The target is a DUF493 domain-containing protein from Myxococcota, and the sequence here may be just one domain of it. The site spans helices near its N-terminus, several strands and the neighbouring loops.

Target sequence: MAQSTRRAPERELIESQHEFPGEYLIKAFGPASATFREGAVAAARGAVGDRVSVSERLSSKGNSVCVTLVLQAQTVDEVIATYERLHELSELKLIL

Starting antibody Fv: VH: EVQLVESGGGLVQPGGSLRLSCAASGFTFSLYEMHWVRQAPGKGLEWVSAISGSDGSTYYADSVKGRFTISRDNSKNTLYLQMNSLRAEDTAVYYCARLSYHRGPASIAFDVWGQGTLVTVSS VL: DIQMTQSPSSLSASVGDRVTITCQASQDIEDVLNWYQQKPGKAPKLLIYDASKLHTGVPSRFSGSGSGTDFTFTISSLQPEDIATYYCQQVWDDPWTFGQGTKVEIK

Backbone model:
């Protein structure tokens, strides 16, 4: 199962493809539970505070959710911190 | 120009060994996760193995686990696949592939492929 | 393992025709699906990622749609250079698996 929980892109890749300050989008997939959904939002807020917009999309059967986190990131460190916090979620299925 | 070139394929008897190489150019090799994907003659694609760019973690399909070893030498921009205890069902064209990175969100796809190297396992 | 089933296995069409290929996953994979083109004697080439997003440099006649278990790949106006086998791939869960392929030929 290790490949389904994709690690964060390398810092140098993020820096080469993005300008900071700037917008960075992360999709977190997991069960359609309050624990997972609230955990994903808290992960982003722990890194960027209120500088995140959140949307959700349920799977076709309603058992899982995609939580889309649009960060207004000041630095690449904030993006990396968000990835690290998301990887601590026990129910995380996949990050894009 | 981003390029991947495989080598080391050939004819080998069952139980034998072979080492494949994949030479990378045109991008910062050490930053990318790299994969091997194979295709048996006239058949579809089958994922074989992966190696992380960051910490060198390795991953294998169950069909090759314990027999194949993926490795990389970042100073030579080269990916390797050591294949031991080869079986007839390992006969395939072996491709190296680069795992993509796209502006957010990060995607998971093979955005660069080599042309492949043929491995034939036959008595 | 997540099985990916493509339909049809092969098809023939005329230049200019709309071509549709389907891919069905054995379980819900959200939109975490890619499409590849493999021309005869060549390596696969990424066309579409995340079910519907065109990879850089891919002509706009190629498109993808779907989520969950049912996905569609479309060539809006078939060109002679589109002769190839097309593969879907899920990257939702280990092991990553491909469909069996759909061979597209010109009449």
């Amino acid at each position: 199962m290790a490949q389904s929980t994709r690690r964060a892109p390398e810092r140098e890749l993020i820096e080469s493809q993005h300008e900071f300050p700037g917008e960075y989008l992360i999709k977190a997939f997991g069960p359609a539970s309050a624990t997972f959904r609230e955990g994903a939002v808290a992960a982003a807020r722990g890194a960027v505070g209120d500088r995140v917009s959140v949307s959700e999309r349920l799977s076709s059967k309603g058992n899982s959710v995609c939580v889309t986190l649009v960060l207004q990131a000041q630095t690449v460190d904030e993006v990396i911190a968000t990835y690290e916090r998301l990887h601590e979620l026990s129910e995380l299925k996949l990050i894009l | 120009e981003v390029q991947l070139v495989e080598s080391g394929g050939g004819l080998v008897q069952p139980g034998g060994s072979l080492r494949l190489s994949c030479a990378a150019s045109g991008f910062t090799f050490s930053l990318y996760e790299m994969h091997w994907v194979r295709q048996a003659p006239g058949k579809g694609l089958e994922w074989v193995s992966a190696i992380s760019g960051s910490d060198g973690s390795t991953y294998y399909a169950d069909s090759v686990k314990g027999r194949f070893t993926i490795s990389r030498d970042n100073s030579k921009n080269t990916l390797y696949l050591q294949m031991n205890s080869l079986r007839a069902e390992d006969t395939a064209v072996y491709y190296c592939a680069r795992l993509s990175y796209h502006r957010g969100p990060a995607s998971i796809a093979f955005d660069v492929w080599g042309q492949g190297t043929l491995v034939t396992v036959s008595s | 393992d997540i099985q990916m089933t493509q339909s049809p296995s092969s098809l023939s069409a005329s230049v200019g025709d709309r071509v549709t290929i389907t891919c069905q996953a054995s379980q819900d994979i959200e939109d975490v699906l890619n499409w590849y083109q493999q021309k005869p004697g060549k390596a696969p080439k990424l066309l579409i990622y995340d079910a519907s997003k065109l990879h850089t440099g891919v002509p706009s006649r190629f498109s993808g749609s779907g989520s969950g278990t049912d996905f569609t790949f479309t060539i809006s106006s078939l060109q002679p250079e589109d002769i190839a086998t097309y593969y879907c791939q899920q990257v939702w869960d280990d092991p990553w698996t491909f469909g069996q392929g759909t061979k597209v030929e010109i009449k």

All structures and binding outcomes here are computed predictions, and none has been measured. Antibody residues are marked HC (heavy chain) or LC (light chain) and numbered sequentially along each chain; unmarked residues belong to the target. Each variant is built from and compared with the reference, the best design so far.

Q: Would HC serine 54 to lysine tighten or loosen the grip on the target?

A: Tighten it, by prediction, so this variant becomes the reference. This CDR-H2 position keeps its backbone hydrogen bond to Glu10, and the longer lysine also rests against that residue, where a positive charge plausibly helps. Meanwhile, Arg7 switches its salt bridge from HC Asp55 to HC Glu33.

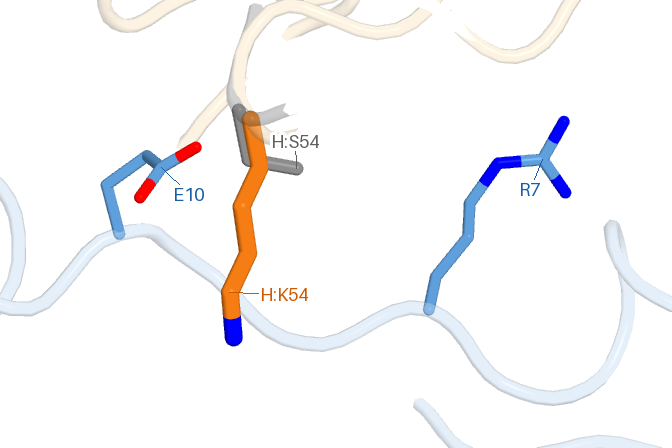
HC serine 54 to lysine is shown near Arg7 and Glu10, with the old side chain gray, the new one orange and target residues blue. Here and below, any dashes link polar atoms that lie close in one sampled model; the discussion ignores those that don't recur across predictions.

Q: Does HC tyrosine 32 to arginine give the target a stronger partner than the reference?

A: No, a roughly equivalent one is predicted, and the reference stands. Either side chain lies against Leu13, suggesting that this CDR-H1 contact does not require a ring.

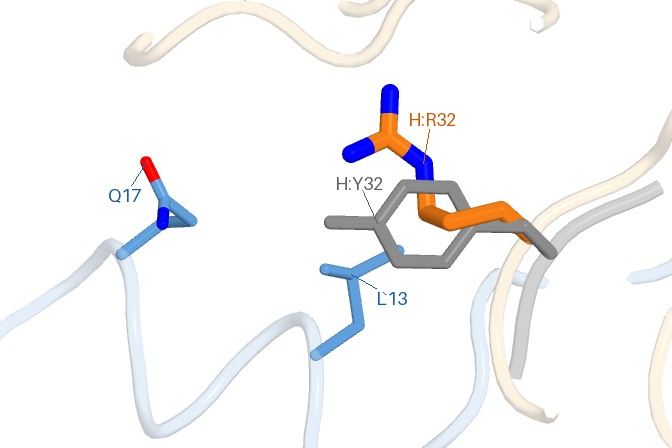
HC tyrosine 32 to arginine is shown with Leu13 and Gln17.

Q: Does binding survive HC tyrosine 101 to valine and HC arginine 103 to tyrosine intact?

A: No, predicted binding weakens, and both CDR-H3 replacements are dropped. HC Tyr101 contacts Pro9, Leu13 and Gln17 and hydrogen-bonds to His18, whereas the short valine only grazes Gln17. HC Tyr103 still touches Gln17 but lacks the arginine's hydrogen bond to its backbone. Either loss could be responsible.

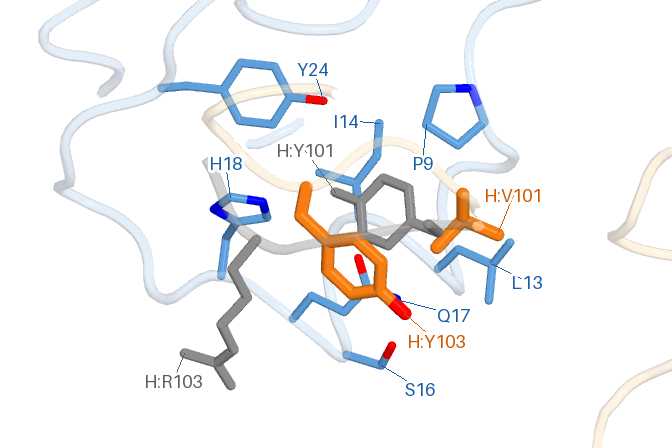
HC tyrosine 101 to valine and HC arginine 103 to tyrosine are shown with Pro9, Leu13, Gln17 and His18.

Q: In which direction does LC tryptophan 92 to glutamate push binding?

A: Downward, in the model, so the tryptophan stays. Its ring reaches from CDR-L3 to Phe29, Lys93 and Leu94. Glutamate finds no lasting contact, and the antibody shifts on the target. A carboxylate probably suits this largely nonpolar patch poorly, despite the nearby lysine.

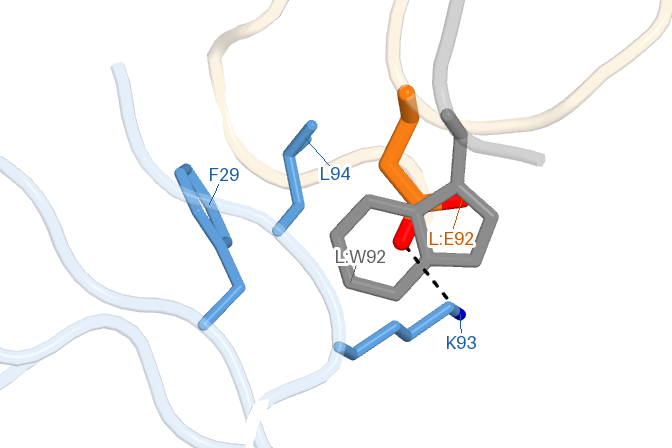
LC tryptophan 92 to glutamate is shown with Phe29, Lys93 and Leu94.

Q: Would HC leucine 31 to tyrosine with LC glutamate 30 to phenylalanine tighten or loosen the grip?

A: Tighten it, as computed, and both enter the reference. In CDR-L1, LC Phe30 gives up a salt bridge with Arg57 and a hydrogen bond to Ser64, but nestles among Phe29, Arg57, Leu58, Ser59, Ser64, Val65 and Cys66. HC Tyr31 keeps Glu12 and Leu13 while losing Glu10. Broad packing may outweigh the lost polar bonds, though the pairing leaves each replacement's share unknown.

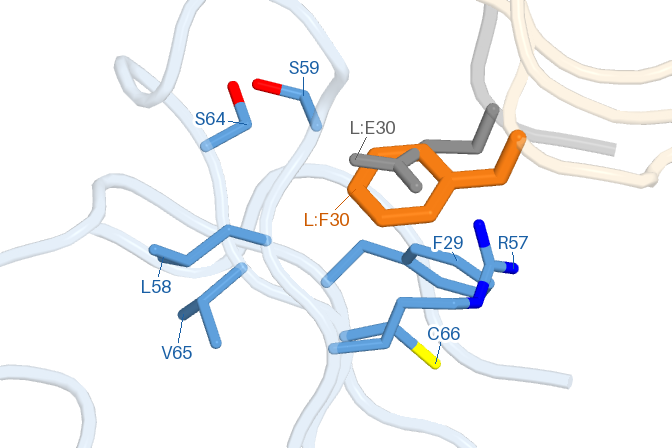
LC glutamate 30 to phenylalanine is shown with Phe29, Arg57, Ser59 and Ser64.

Q: Do HC tyrosine 32 to arginine and HC tyrosine 101 to leucine make a stronger partner than the reference?

A: No, a weaker one is expected, and neither is kept. HC Leu101 holds Leu13 but loses Pro9, and HC Arg32 this time slips away from Leu13. Because the arginine alone makes little difference in the earlier reference, suspicion falls on the loss of the HC Tyr101 ring.

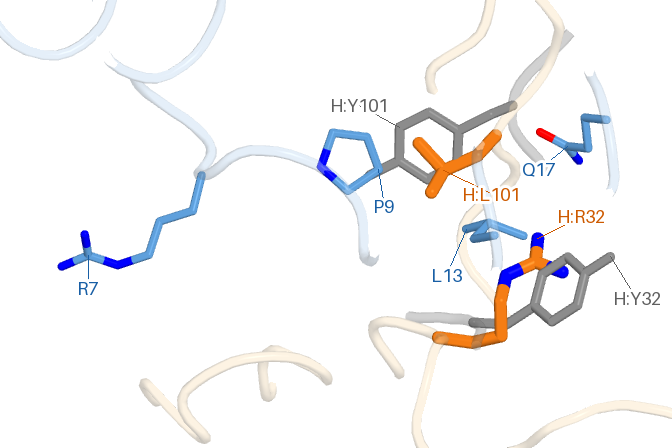
HC tyrosine 101 to leucine and HC tyrosine 32 to arginine are shown with Pro9, Leu13 and Gln17.

Q: Does binding come through HC proline 105 to valine and LC aspartate 31 to tyrosine intact?

A: No, modelled binding weakens, leaving the reference unchanged. HC Val105 keeps Leu25 but loses Lys27. LC Tyr31 trades the salt bridge with Arg57 for a hydrogen bond to Lys27 and packing against Phe29 and Arg57. The cost may lie in the lost charge pair or in proline's lost rigidity.

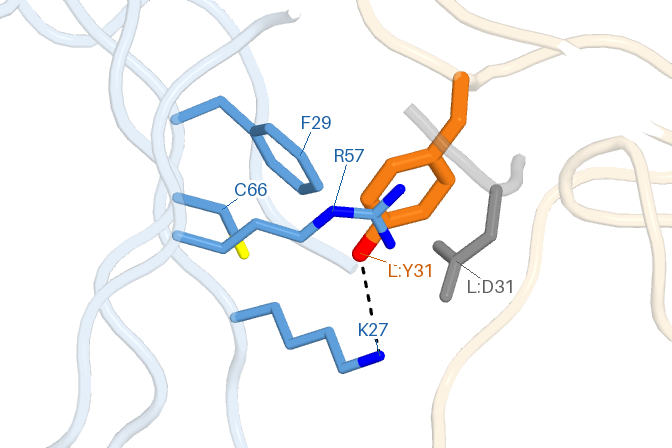
LC aspartate 31 to tyrosine is shown with Lys27, Phe29 and Arg57.

Q: In which direction do HC tyrosine 59 to histidine and HC tyrosine 101 to serine push binding?

A: Downward, the prediction says, and both are discarded. In CDR-H2, HC His59 meets Met1 and Ala2 instead of Gln3. HC Ser101 merely brushes Pro9 and Leu13, which the tyrosine covers. This again suggests a need for bulk there, although neither replacement is tested alone.

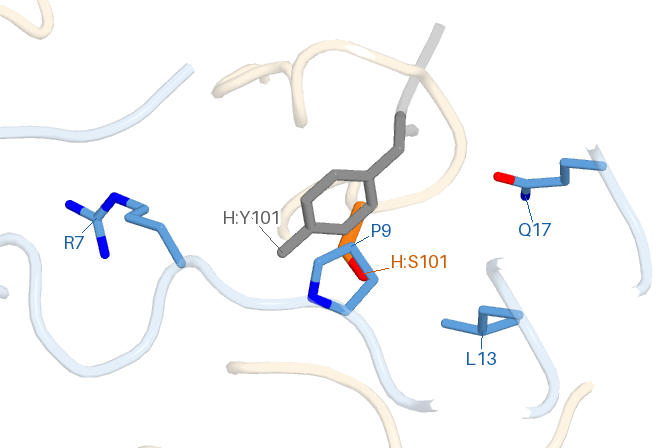
HC tyrosine 101 to serine is shown with Pro9, Leu13 and Gln17.

Q: Would HC glutamate 33 to glycine with LC aspartate 94 to threonine tighten or loosen the grip?

A: Loosen it, by prediction, so the reference holds. Glycine has no side chain to sustain the salt bridge from CDR-H1 to Arg7. LC Asp94 only skims the target's N-terminus, and threonine has no stable contact. The salt bridge seems the likelier loss to matter.

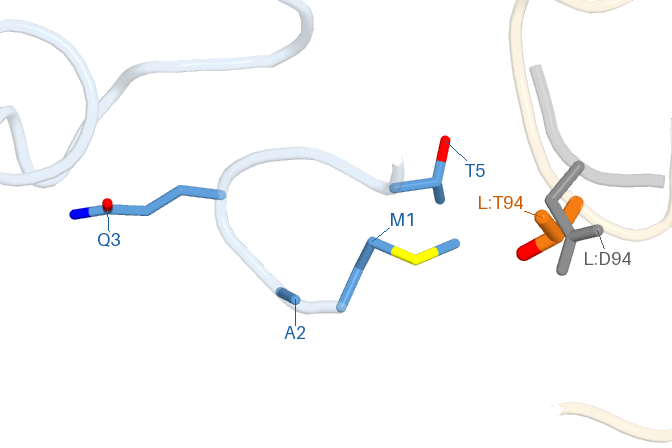
LC aspartate 94 to threonine is shown with Met1, Ala2 and Gln3.

Q: Does LC aspartate 28 to threonine give the target a stronger partner?

A: No, a weaker one in the model, and the aspartate remains. From CDR-L1 it hydrogen-bonds to both the backbone and the side chain of Ser60. Threonine keeps neither bond, perhaps because its hydroxyl cannot match the reach of a carboxylate.

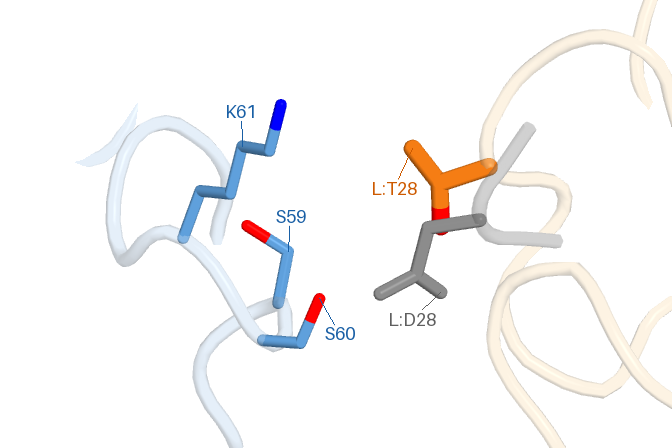
LC aspartate 28 to threonine is shown with Ser59, Ser60 and Lys61.

Q: Does binding survive HC tyrosine 32 to tryptophan intact?

A: Yes, predicted binding is about the same, and the reference keeps its tyrosine. The larger ring leans on Leu13 as before and finds no new partner.

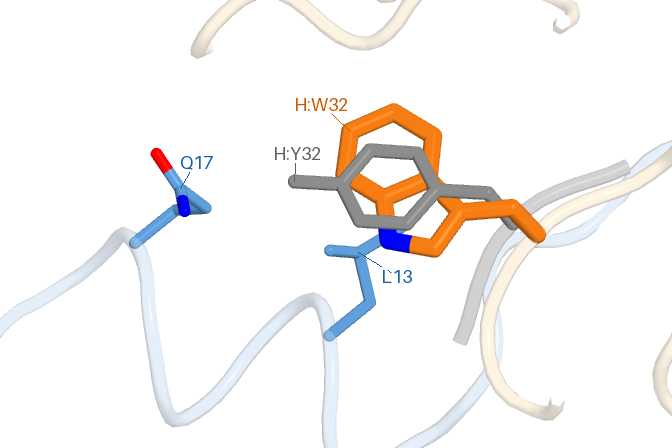
HC tyrosine 32 to tryptophan is shown with Leu13 and Gln17.

Q: In which direction does LC phenylalanine 30 to isoleucine push binding?

A: Sharply downward, as computed, so phenylalanine stays. Isoleucine still touches Phe29, Ser59, Ser64 and Val65, but misses Arg57, Leu58 and Cys66. This lone replacement suggests that being hydrophobic is not enough, and that the ring's length and flat face matter.

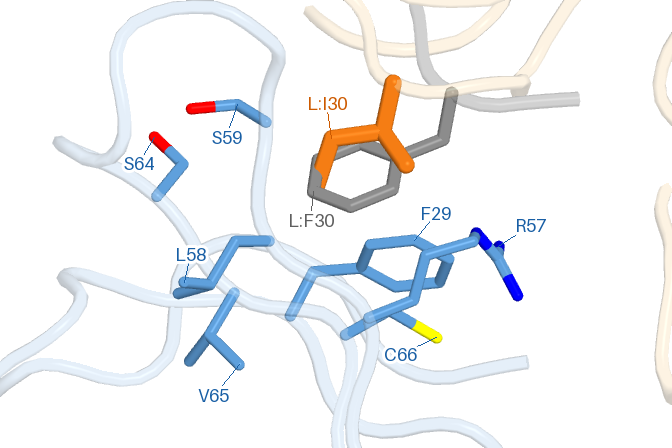
LC phenylalanine 30 to isoleucine is shown with Phe29, Arg57, Leu58 and Cys66.

Q: Would HC tyrosine 31 to arginine with LC aspartate 31 to glutamate tighten or loosen the grip?

A: Loosen it, the model suggests, and neither is adopted. HC Arg31 forms a salt bridge with Glu12 but leaves Leu13, while LC Glu31 pairs with Lys27 as well as Arg57. HC Lys54 also loses its backbone hydrogen bond to Glu10. The contacts do not settle the cause, but new salt bridges may fail to repay the cost of stripping water from charged groups.

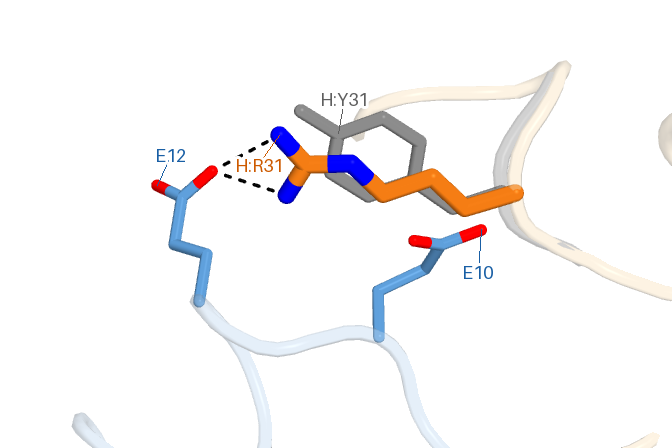
HC tyrosine 31 to arginine is shown with Glu10 and Glu12, the old binder laid onto the new pose.

Q: Does LC tryptophan 92 to valine make a stronger partner than the reference?

A: No, a weaker one is predicted, and it is set aside. Valine retains Leu94 but loses Phe29, and LC Phe30 loses touch with Leu58. A small nonpolar side chain apparently cannot span this patch.

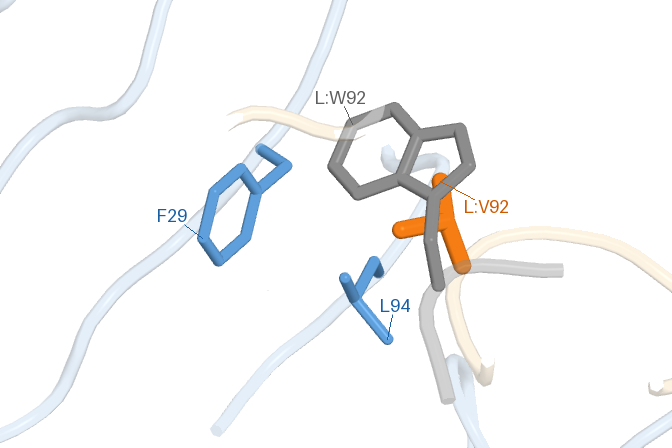
LC tryptophan 92 to valine is shown with Phe29 and Leu94.

Q: Does binding survive HC proline 105 to glycine and LC phenylalanine 30 to alanine intact?

A: No, computed binding weakens greatly, and the reference stands. LC Ala30 touches only Phe29, and HC Gly105 has just glancing contacts in place of the proline's hold on Leu25 and Lys27. New backbone hydrogen bonds to Tyr24 and Ser60 evidently do not compensate. Given the isoleucine result, the missing ring probably explains much of the drop.

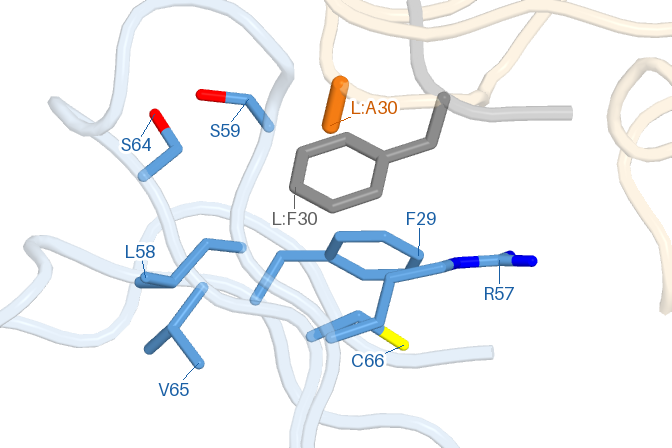
LC phenylalanine 30 to alanine is shown with Phe29, Arg57, Ser64 and Cys66.

Q: In which direction do HC glycine 104 to tryptophan and LC tryptophan 92 to phenylalanine push binding?

A: Upward, by prediction, and both join the reference. Where glycine hardly meets the target, HC Trp104 lies along Glu23, Tyr24 and Leu25. Its neighbour HC Arg103 gains hydrogen bonds to Tyr24 and the Leu25 backbone, though HC Pro105 leaves Leu25. LC Phe92 keeps Phe29 and Leu94 and adds Lys93. The new CDR-H3 contacts are a plausible cause, but neither replacement can claim the gain alone.

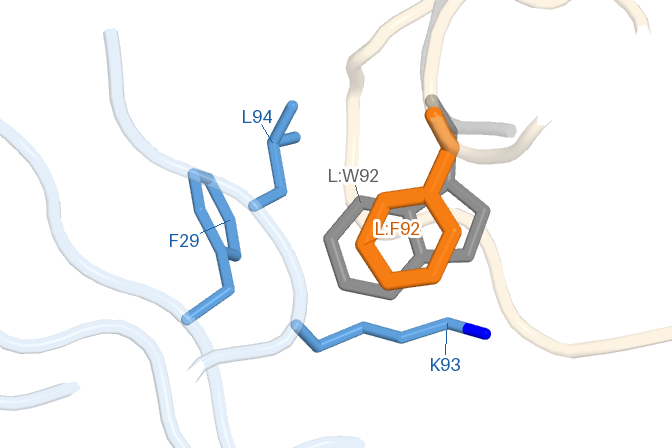
LC tryptophan 92 to phenylalanine is shown with Phe29, Lys93 and Leu94.

This variant is the best overall. It carries HC Tyr31, HC Lys54, HC Trp104, LC Phe30 and LC Phe92, has a confidently modelled interface, and is predicted to bind far better than the start.

Final sequence: VH: EVQLVESGGGLVQPGGSLRLSCAASGFTFSYYEMHWVRQAPGKGLEWVSAISGKDGSTYYADSVKGRFTISRDNSKNTLYLQMNSLRAEDTAVYYCARLSYHRWPASIAFDVWGQGTLVTVSS VL: DIQMTQSPSSLSASVGDRVTITCQASQDIFDVLNWYQQKPGKAPKLLIYDASKLHTGVPSRFSGSGSGTDFTFTISSLQPEDIATYYCQQVFDDPWTFGQGTKVEIK

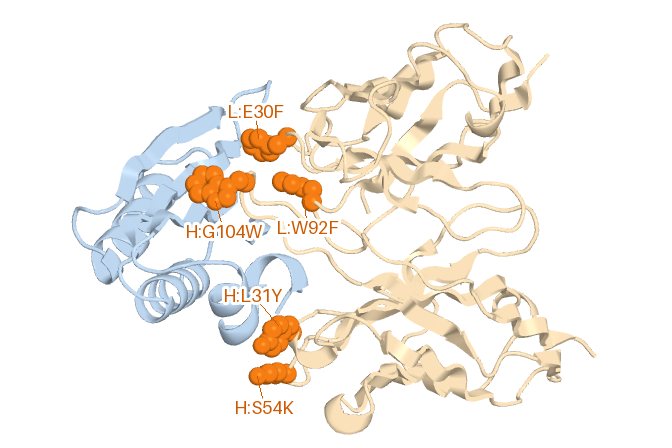
The whole final complex is shown with the target pale blue, the binder pale orange and the side chains that differ from the start as orange spheres.

Against this target, the predictions favor well-placed aromatic rings supported by acidic side chains. The clearest preference is phenylalanine at LC position 30, among Phe29, Arg57 and Cys66, followed by an aromatic at LC position 92 spanning Phe29 and Leu94. Aspartate at LC position 28 suits Ser60, and lysine at HC position 54 suits the surroundings of Glu10. Paired replacements give less certain support to HC Tyr101 against Pro9 and Leu13, HC Tyr31 against Leu13, HC Trp104 along the Tyr24 strand, and the salt bridges from HC Glu33 to Arg7 and LC Asp31 to Arg57. HC position 32 accepts other large side chains without gain. Elsewhere, the predictions argue against swapping these rings for small, aliphatic or charged residues, removing those acids, or giving up packing to gain a salt bridge.